Q: What surface of the target does this minibinder cover?

A: It covers several loops, the strand residues beside them and some helical stretches of a DUF6593 domain-containing protein from Exidia glandulosa HHB12029. The patch is rich in arginine, with aromatic side chains in its loops. However plausible they seem, all structures and binding effects here are computed, not measured.

Q: The target sequence is: MELAFTGCGPLNAVVASKNDEISYSIRTAYSLSKMSTTISHTRDGGRVALIEWPAFGPNLLTLGEERVSPSSSSTSSSSSIRVGTYLKRETWYSNSRSFEYDGTLYTWVDVPFKSLRLVADGEKVPIAVLTECPFKKTRLSISTEGLVSVNSDTILVTALIMLHKRRQRRKKRHAASGGGP

The starting binder is: MTKEELIKYARFLIQYAYYKKYFTGKEKEKYDKILDKVVKENNLEGLINLVDYLEDKIEEKMP

Structure prediction before any mutation:
């Protein structure tokens, strides 16, 4: 499955398959104290995740629905977790991060100047690849194994966090290398 | 931030985490040594990675 990002940046985009069979809306609201990113299914507006990026304090991830719906319970498992606890970084010298799904450890491999690659523990072949290219749409490729062993919602949410953090590091690098007045 | 400002910020993060008891004395010593090595080697990529990592570790411990 191939998903393309269309929009101003990864935190304000539509992410859709070629035939629009799967489509996500990524929208970010800004306030003085924090930035809040909502990931939803485009078709029914069902929330996939909420990511809160406060100016001060921990970044928080909430998976699934928190909205009151006329036809569904608001008691779904919507408690928040810290982004760094969910998508854990093991060493200072690597930007790779790992999460568990159904008892299996998955790692987003982050090597500078290369696509982000999601691998299951003990495996070499990626189940997802996130590619940024100059003058081309950002693309998320998910293998059949990735769709079966994990799912597109989880892979997209984790990919988005990895991409955002990579872009923030790129901004720091640009500023620190004396890139301008 | 300039490189020099990033170095000072990394030092501040280590000291702050120790003061708040997020880091043990052994952890503070470890990260101080890593920062010293990164600075000595003029390793900007390592410095940015270390800053990012320290922010994550502090974030994990914050109320």
């Amino acid at each position: 499955m191939e998903l393309a990002f269309t929009g101003c940046g990864p935190l304000n985009a539509v992410v859709a398959s070629k035939n629009d069979e799967i489509s996500y809306s990524i929208r970010t609201a800004y306030s003085l104290s924090k930035m809040s990113t909502t990931i939803s299914h485009t078709r029914d507006g069902g929330r996939v995740a909420l990511i809160e990026w406060p100016a001060f304090g921990p970044n928080l991830l909430t998976l699934g629905e928190e909205r009151v719906s006329p036809s569904s319970s608001s008691t779904s498992s919507s408690s928040s977790i810290r982004v760094g606890t969910y998508l854990k970084r093991e060493t200072w010298y690597s930007n790779s991060r790992s999460f568990e799904y159904d008892g299996t450890l998955y790692t987003w491999v982050d090597v500078p100047f290369k696509s982000l690659r999601l691998v299951a523990d003990g495996e070499k072949v990626p189940i997802a690849v996130l590619t940024e290219c100059p003058f081309k749409k950002t693309r998320l490729s998910i293998s059949t194994e990735g769709l079966v062993s994990v799912n597109s919602d989880t892979i997209l949410v984790t990919a988005l966090i990895m991409l955002h953090k990579r872009r923030q590091r790129r901004k720091k690098r640009h500023a620190a290398s004396g890139g301008g007045p | 931030m300039t490189k020099e400002e990033l170095i000072k910020y990394a030092r501040f993060l280590i000291q702050y985490a120790y003061y708040k008891k997020y880091f043990t004395g052994k952890e503070k010593e470890k990260y101080d040594k890593i920062l010293d090595k990164v600075v000595k080697e003029n390793n900007l990529e390592g410095l940015i990675n270390l800053v990012d990592y320290l922010e994550d570790k502090i974030e994990e411990k914050m109320p």

The first candidate is Ile34Val/Tyr53Gln. Binder Ile34, in helix 2, touches target Trp92, while Tyr53, in helix 3, lies against target Arg89, Thr91 and Trp92. Is it worth pursuing?

A: No, it is predicted to bind far worse. Val34 still meets Trp92. Gln53 touches target Arg89, Trp92 and Tyr93 and hydrogen-bonds to the Tyr93 backbone, but binder Val38 and Leu50 lose Trp92. The cluster around that tryptophan seems to loosen, though this pair alone cannot show which mutation is responsible.

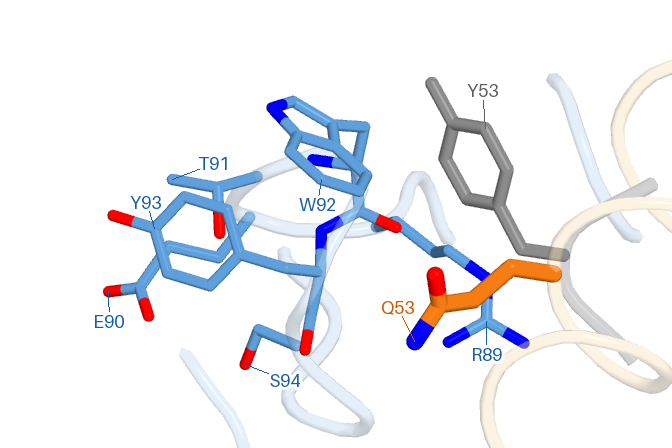
Tyr53Gln near target Arg89, Trp92 and Tyr93, with the old side chain gray, the new one orange and target residues blue. In every panel, a dashed line is a polar contact in that particular model; some don't hold up in repeat predictions, and the text doesn't count them.

Q: Binder Lys3, in helix 1, grazes target Ala176, and Val38, in helix 2, rests on target Trp92. What's the likely effect of Lys3Leu/Val38Glu?

A: Likely no real change, so the starting design remains the incumbent, the best so far. Both new residues keep the old contacts, perhaps because Glu38 can offer Trp92 its hydrocarbon stem.

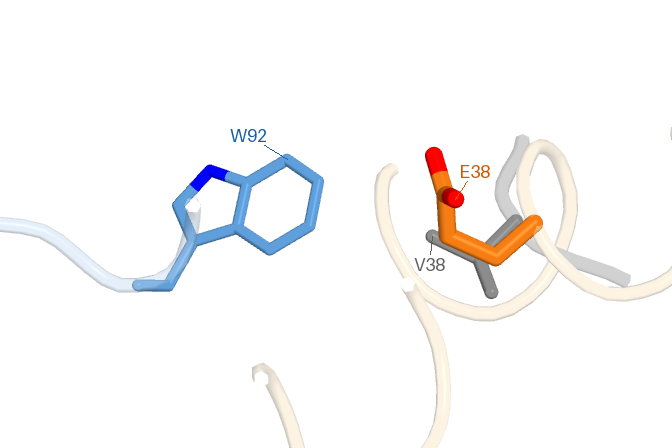
Val38Glu beside target Trp92.

Q: I only have budget for improvements. Does Lys3Trp/Val38Ile, at those same contacts, qualify?

A: It doesn't; predicted binding is flat. Trp3 hardly reaches target Ala176, and Ile38 stays on Trp92. Both positions appear tolerant.

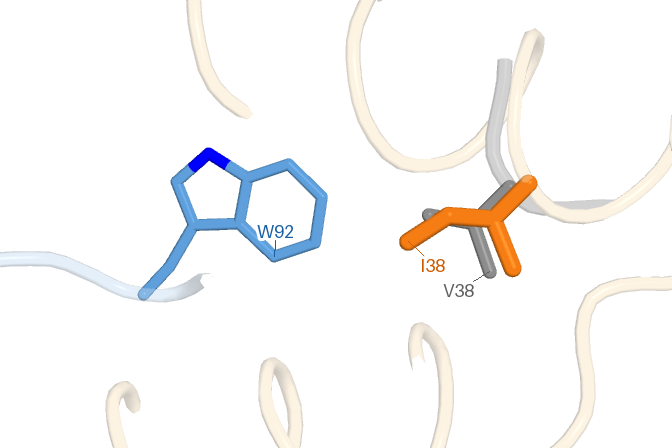
Val38Ile beside target Trp92.

Q: In binder helix 3, Asn49 hydrogen-bonds to target Asn95 and, through its backbone, to Arg89. The backbone of binder Glu60 bonds to target Arg82. Is Asn49Ser/Glu60Pro worth pursuing?

A: No, modelled binding is worse. Both backbone bonds survive. Ser49 trades Asn95 for bonds to Arg89 and the Trp92 backbone, and Pro60 touches target Gly84. Proline may strain the helix, or the Asn95 bond may matter; the effects are not separated.

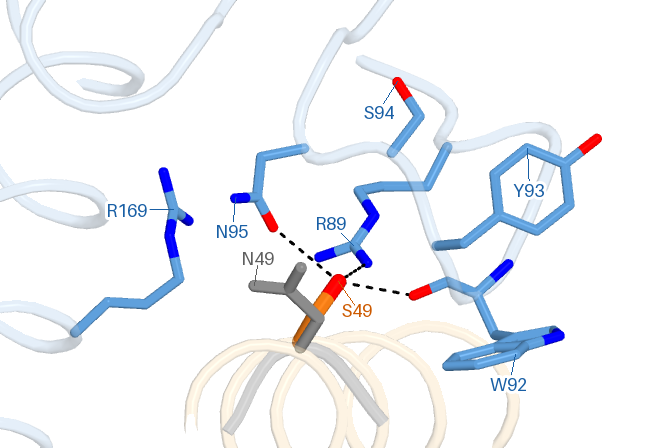
Asn49Ser among target Arg89, Trp92 and Asn95.

Q: What should I expect from Ile34Val alone, where the binder's isoleucine meets target Trp92?

A: Essentially the same predicted binding. The smaller valine keeps that contact. This points to Tyr53Gln as the main source of the earlier large loss.

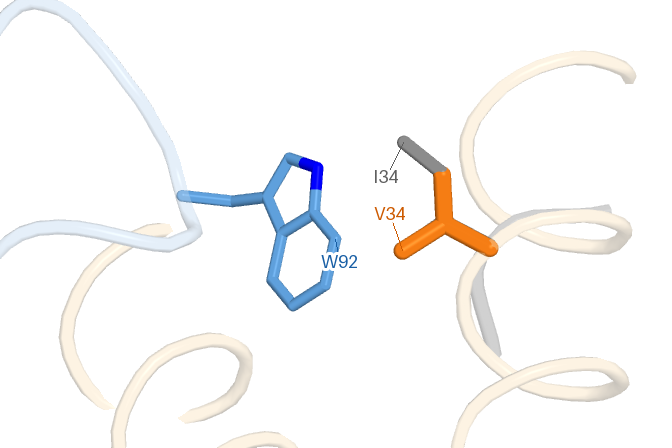
Ile34Val next to target Trp92.

Q: Binder Ala17, in helix 1, and Asp32, in helix 2, make no lasting contact with the target. Does Ala17Gly/Asp32Glu earn a place in my budget?

A: It doesn't; computed binding stays level. The replacements don't engage the target either, which probably explains it.

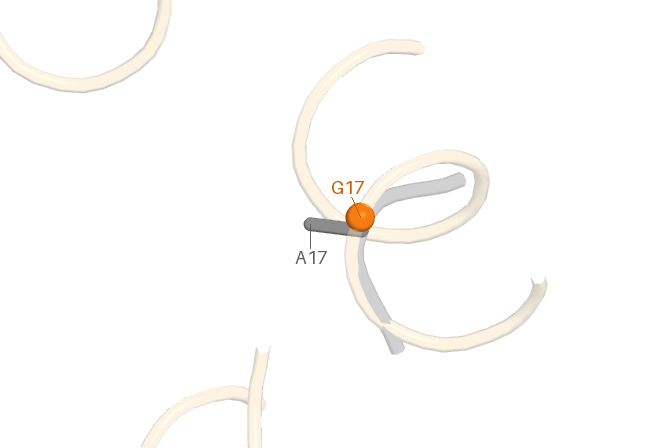
Ala17Gly, with no target residue near enough to draw.

Q: Is Thr24Ser worth pursuing? That threonine sits in a binder loop with no consistent partner on the target.

A: Not for binding, which is predicted to be unchanged. Serine finds no partner either, so the missing methyl group seems immaterial.

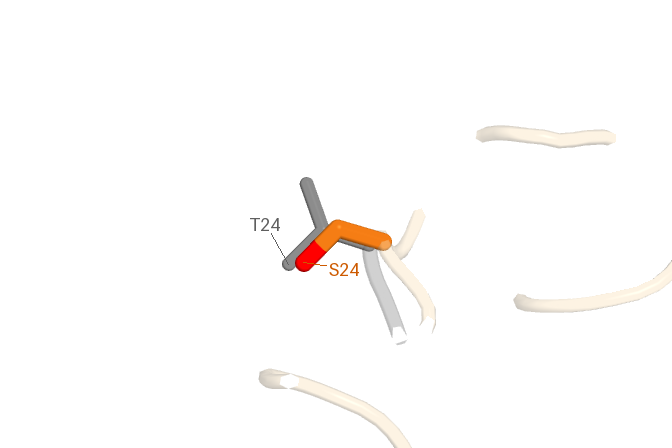
Thr24Ser, with no target residue within drawing range.

Q: Binder Ile48, in helix 3, nestles against Arg169, Lys172 and Arg173 on a target helix. What's the likely effect of Ile48Arg?

A: Likely a loss in binding. Arg48 only brushes Arg173, and binder Leu44 loses target Ala176 and Ser177. New contacts elsewhere, including a salt bridge from binder Asp56 to target Arg89, don't compensate. Isoleucine presumably fits the hydrocarbon stems of these basic residues, whereas arginine brings like charges together.

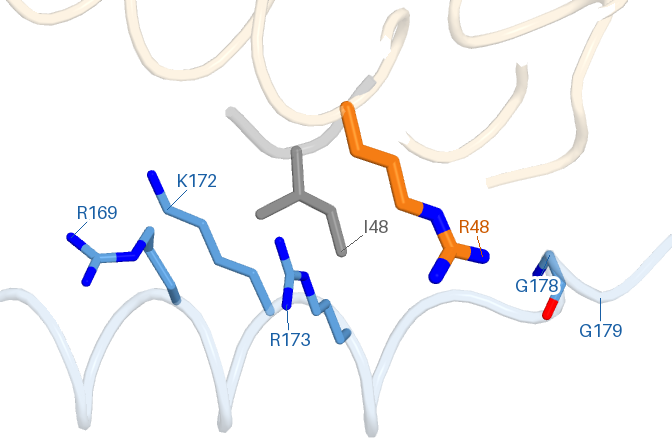
Ile48Arg facing target Arg169, Lys172 and Arg173.

Q: Ile48Tyr/Glu59Trp changes that isoleucine again, along with binder Glu59 in helix 3, which touches target Pro58 and hydrogen-bonds to the side chain and backbone of target Asn59. Does it qualify as an improvement?

A: It doesn't; predicted binding falls sharply. Tyr48 touches target Arg173 and Ala176 and bonds to the Arg173 backbone, but leaves Arg169 and Lys172. Trp59 lies on target Phe56, Gly57 and Pro58 without the old hydrogen bonds. Excess bulk at 48, lost polar contacts at 59, or both could be responsible.

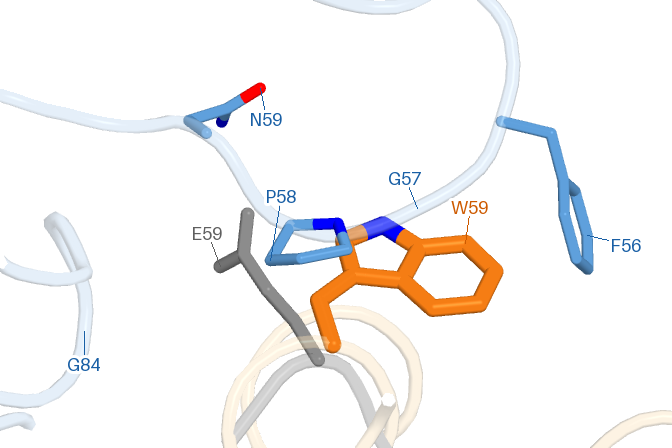
Glu59Trp by target Phe56, Gly57, Pro58 and Asn59.

Q: Is Tyr53Lys worth pursuing? It replaces the binder ring that lies against target Arg89, Thr91 and Trp92.

A: No, it is expected to bind far worse. Its placement on the target is too uncertain to describe contacts. Together with the glutamine result, this suggests that a flexible polar chain cannot replace the broad aromatic surface.

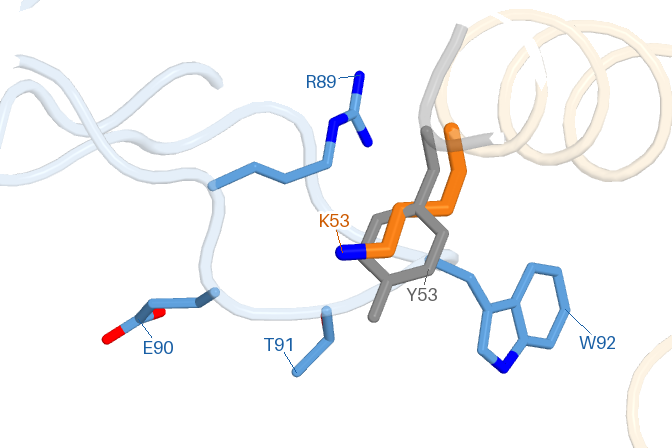
Tyr53Lys near target Arg89, Thr91 and Trp92.

Q: Binder Asp52, in helix 3, forms salt bridges with target Arg169 and Lys172, and Glu60 has its backbone bond to target Arg82. What's the likely effect of Asp52Ser/Glu60Thr?

A: Likely a gain in binding, and this candidate becomes the incumbent. Ser52 hydrogen-bonds to target Arg89, Thr60 rests on target Gly84, and binder Ile48 loses Lys172. The contacts don't readily explain the gain, since salt bridges disappear and Pro60 also reaches Gly84 in a losing candidate. Neither mutation can take the credit from this pair alone.

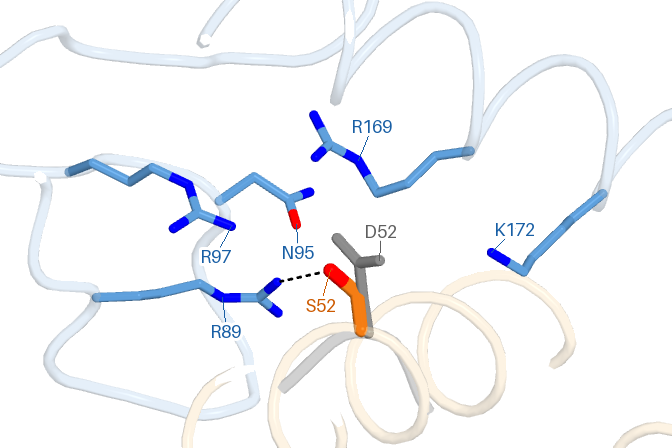
Asp52Ser among target Arg89, Arg169 and Lys172.

Q: In the new incumbent's helix 3, Leu44 touches target Ala176 and Leu50 touches target Trp92. Does adding Leu44Lys/Leu50Phe merit my budget?

A: It doesn't; modelled binding drops steeply. Lys44 bonds to the backbone of target Arg173, Phe50 stays on Trp92, and binder Met1 shifts its backbone bonding from target Ala176 to Lys172 and Ala175. A positive charge beside the basic helix, or a larger ring beside Trp92, may unsettle the fit.

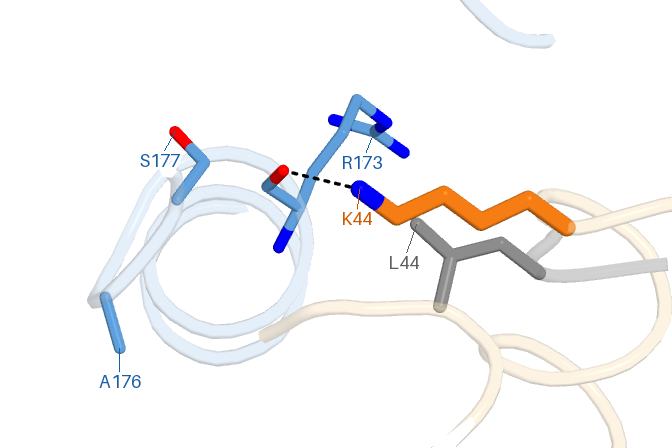
Leu44Lys near target Arg173, Ala176 and Ser177.

Q: The incumbent's Glu59 touches target Pro58 and hydrogen-bonds with target Asn59, Arg82 and Gly84. Is Glu59Arg worth pursuing?

A: Yes, it is predicted to bind better, and it joins Asp52Ser/Glu60Thr in the incumbent. Arg59 hydrogen-bonds to the backbone of target Pro54, Ala55 and Gly57. Binder Ile48 regains Lys172, while binder Asp56 and Met62 lose target Lys165 and Pro58, respectively. Arginine's reach and hydrogen-bond donors probably suit the backbone carbonyls here, even on a largely basic surface.

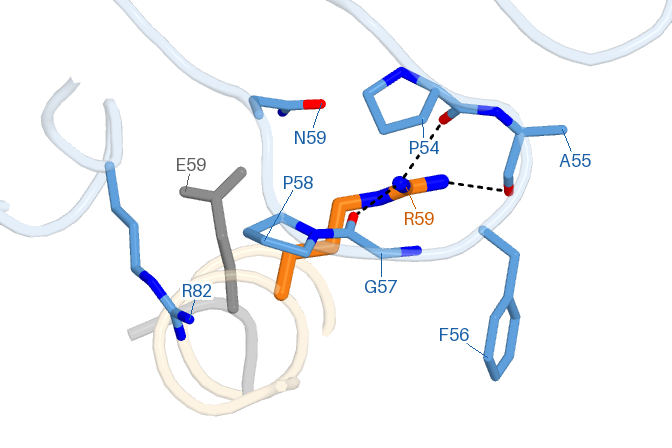
Glu59Arg alongside target Pro54, Ala55, Gly57 and Asn59.

Q: Binder Ser52 now bonds to target Arg89 and touches Arg169. What's the likely effect of reverting it with Ser52Asp?

A: Likely no real change, so the incumbent keeps serine. Asp52 forms salt bridges with both arginines, apparently an even trade. This hints that Glu60Thr supplies the earlier gain, although the comparison now includes Arg59.

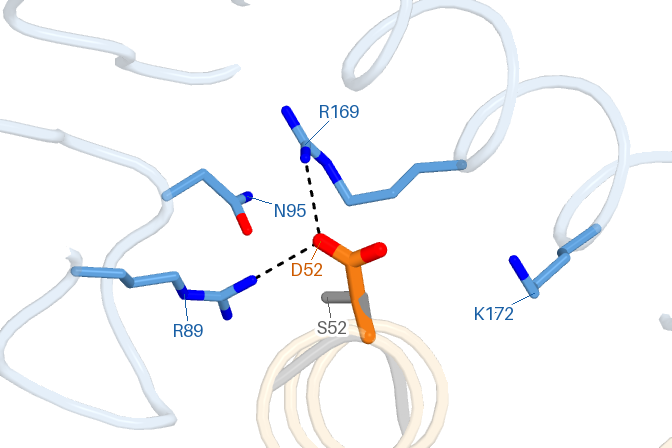
Ser52Asp near target Arg89 and Arg169.

Q: Binder Leu44 rests on target Ala176 and Ser177, and Ile48 on target Arg169, Lys172 and Arg173. Does Leu44Ile/Ile48Pro qualify for the budget?

A: It doesn't; computed binding goes down. Ile44 keeps only Ser177, and Pro48 loses Arg169. Binder Lys3, Leu6 and Leu47 gain contacts on that target helix, but Met1 loses its bond to Ala176 and Thr60 leaves Gly84. Proline may distort helix 3, though Leu44Ile could also contribute.

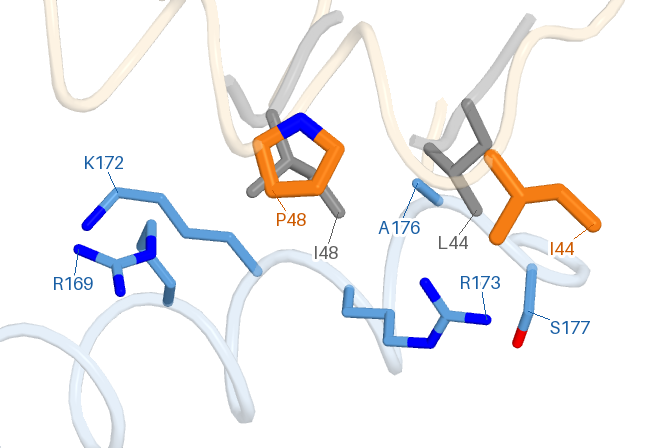
Leu44Ile/Ile48Pro opposite target Arg169, Lys172, Arg173, Ala176 and Ser177.

Q: Which design comes out best overall?

A: The one carrying Asp52Ser/Glu59Arg/Glu60Thr. It is predicted to bind far better than the start, with a confidently modelled interface.

Its sequence is: MTKEELIKYARFLIQYAYYKKYFTGKEKEKYDKILDKVVKENNLEGLINLVSYLEDKIRTKMP

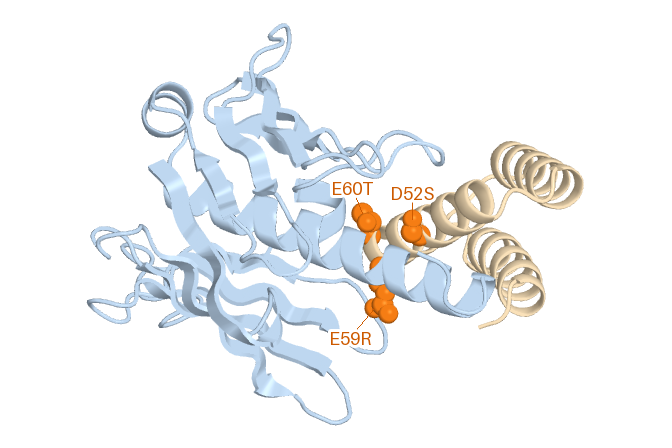
The final complex, with the target pale blue, the binder pale orange and the Asp52Ser/Glu59Arg/Glu60Thr side chains as orange spheres.

Q: What does this target want from a binder?

A: The predictions favor an interface carried mainly by binder helix 3. They favor aromatic Tyr53 against target Arg89, Thr91 and Trp92, with binder Ile34, Val38 and Leu50 around the tryptophan. Against the target's basic helix, they favor aliphatic Ile48 and probably Leu44. Near the end of helix 3, they favor Arg59 donating hydrogen bonds to the target backbone and, less certainly, a small polar Thr60. Binder Glu45, Glu55 and Asp56 form salt bridges with target Arg173, Lys172 and Arg97, respectively, though no candidate tests them.

Binder position 52 accepts serine or aspartate, and the mutations tried at 3, 17, 24, 32, 34 and 38 appear neutral. The predictions argue against lysine or glutamine at 53 and arginine at 48. Paired mutations also suggest caution with proline in helix 3, lysine at 44, and bulky rings at 48, 50 or 59.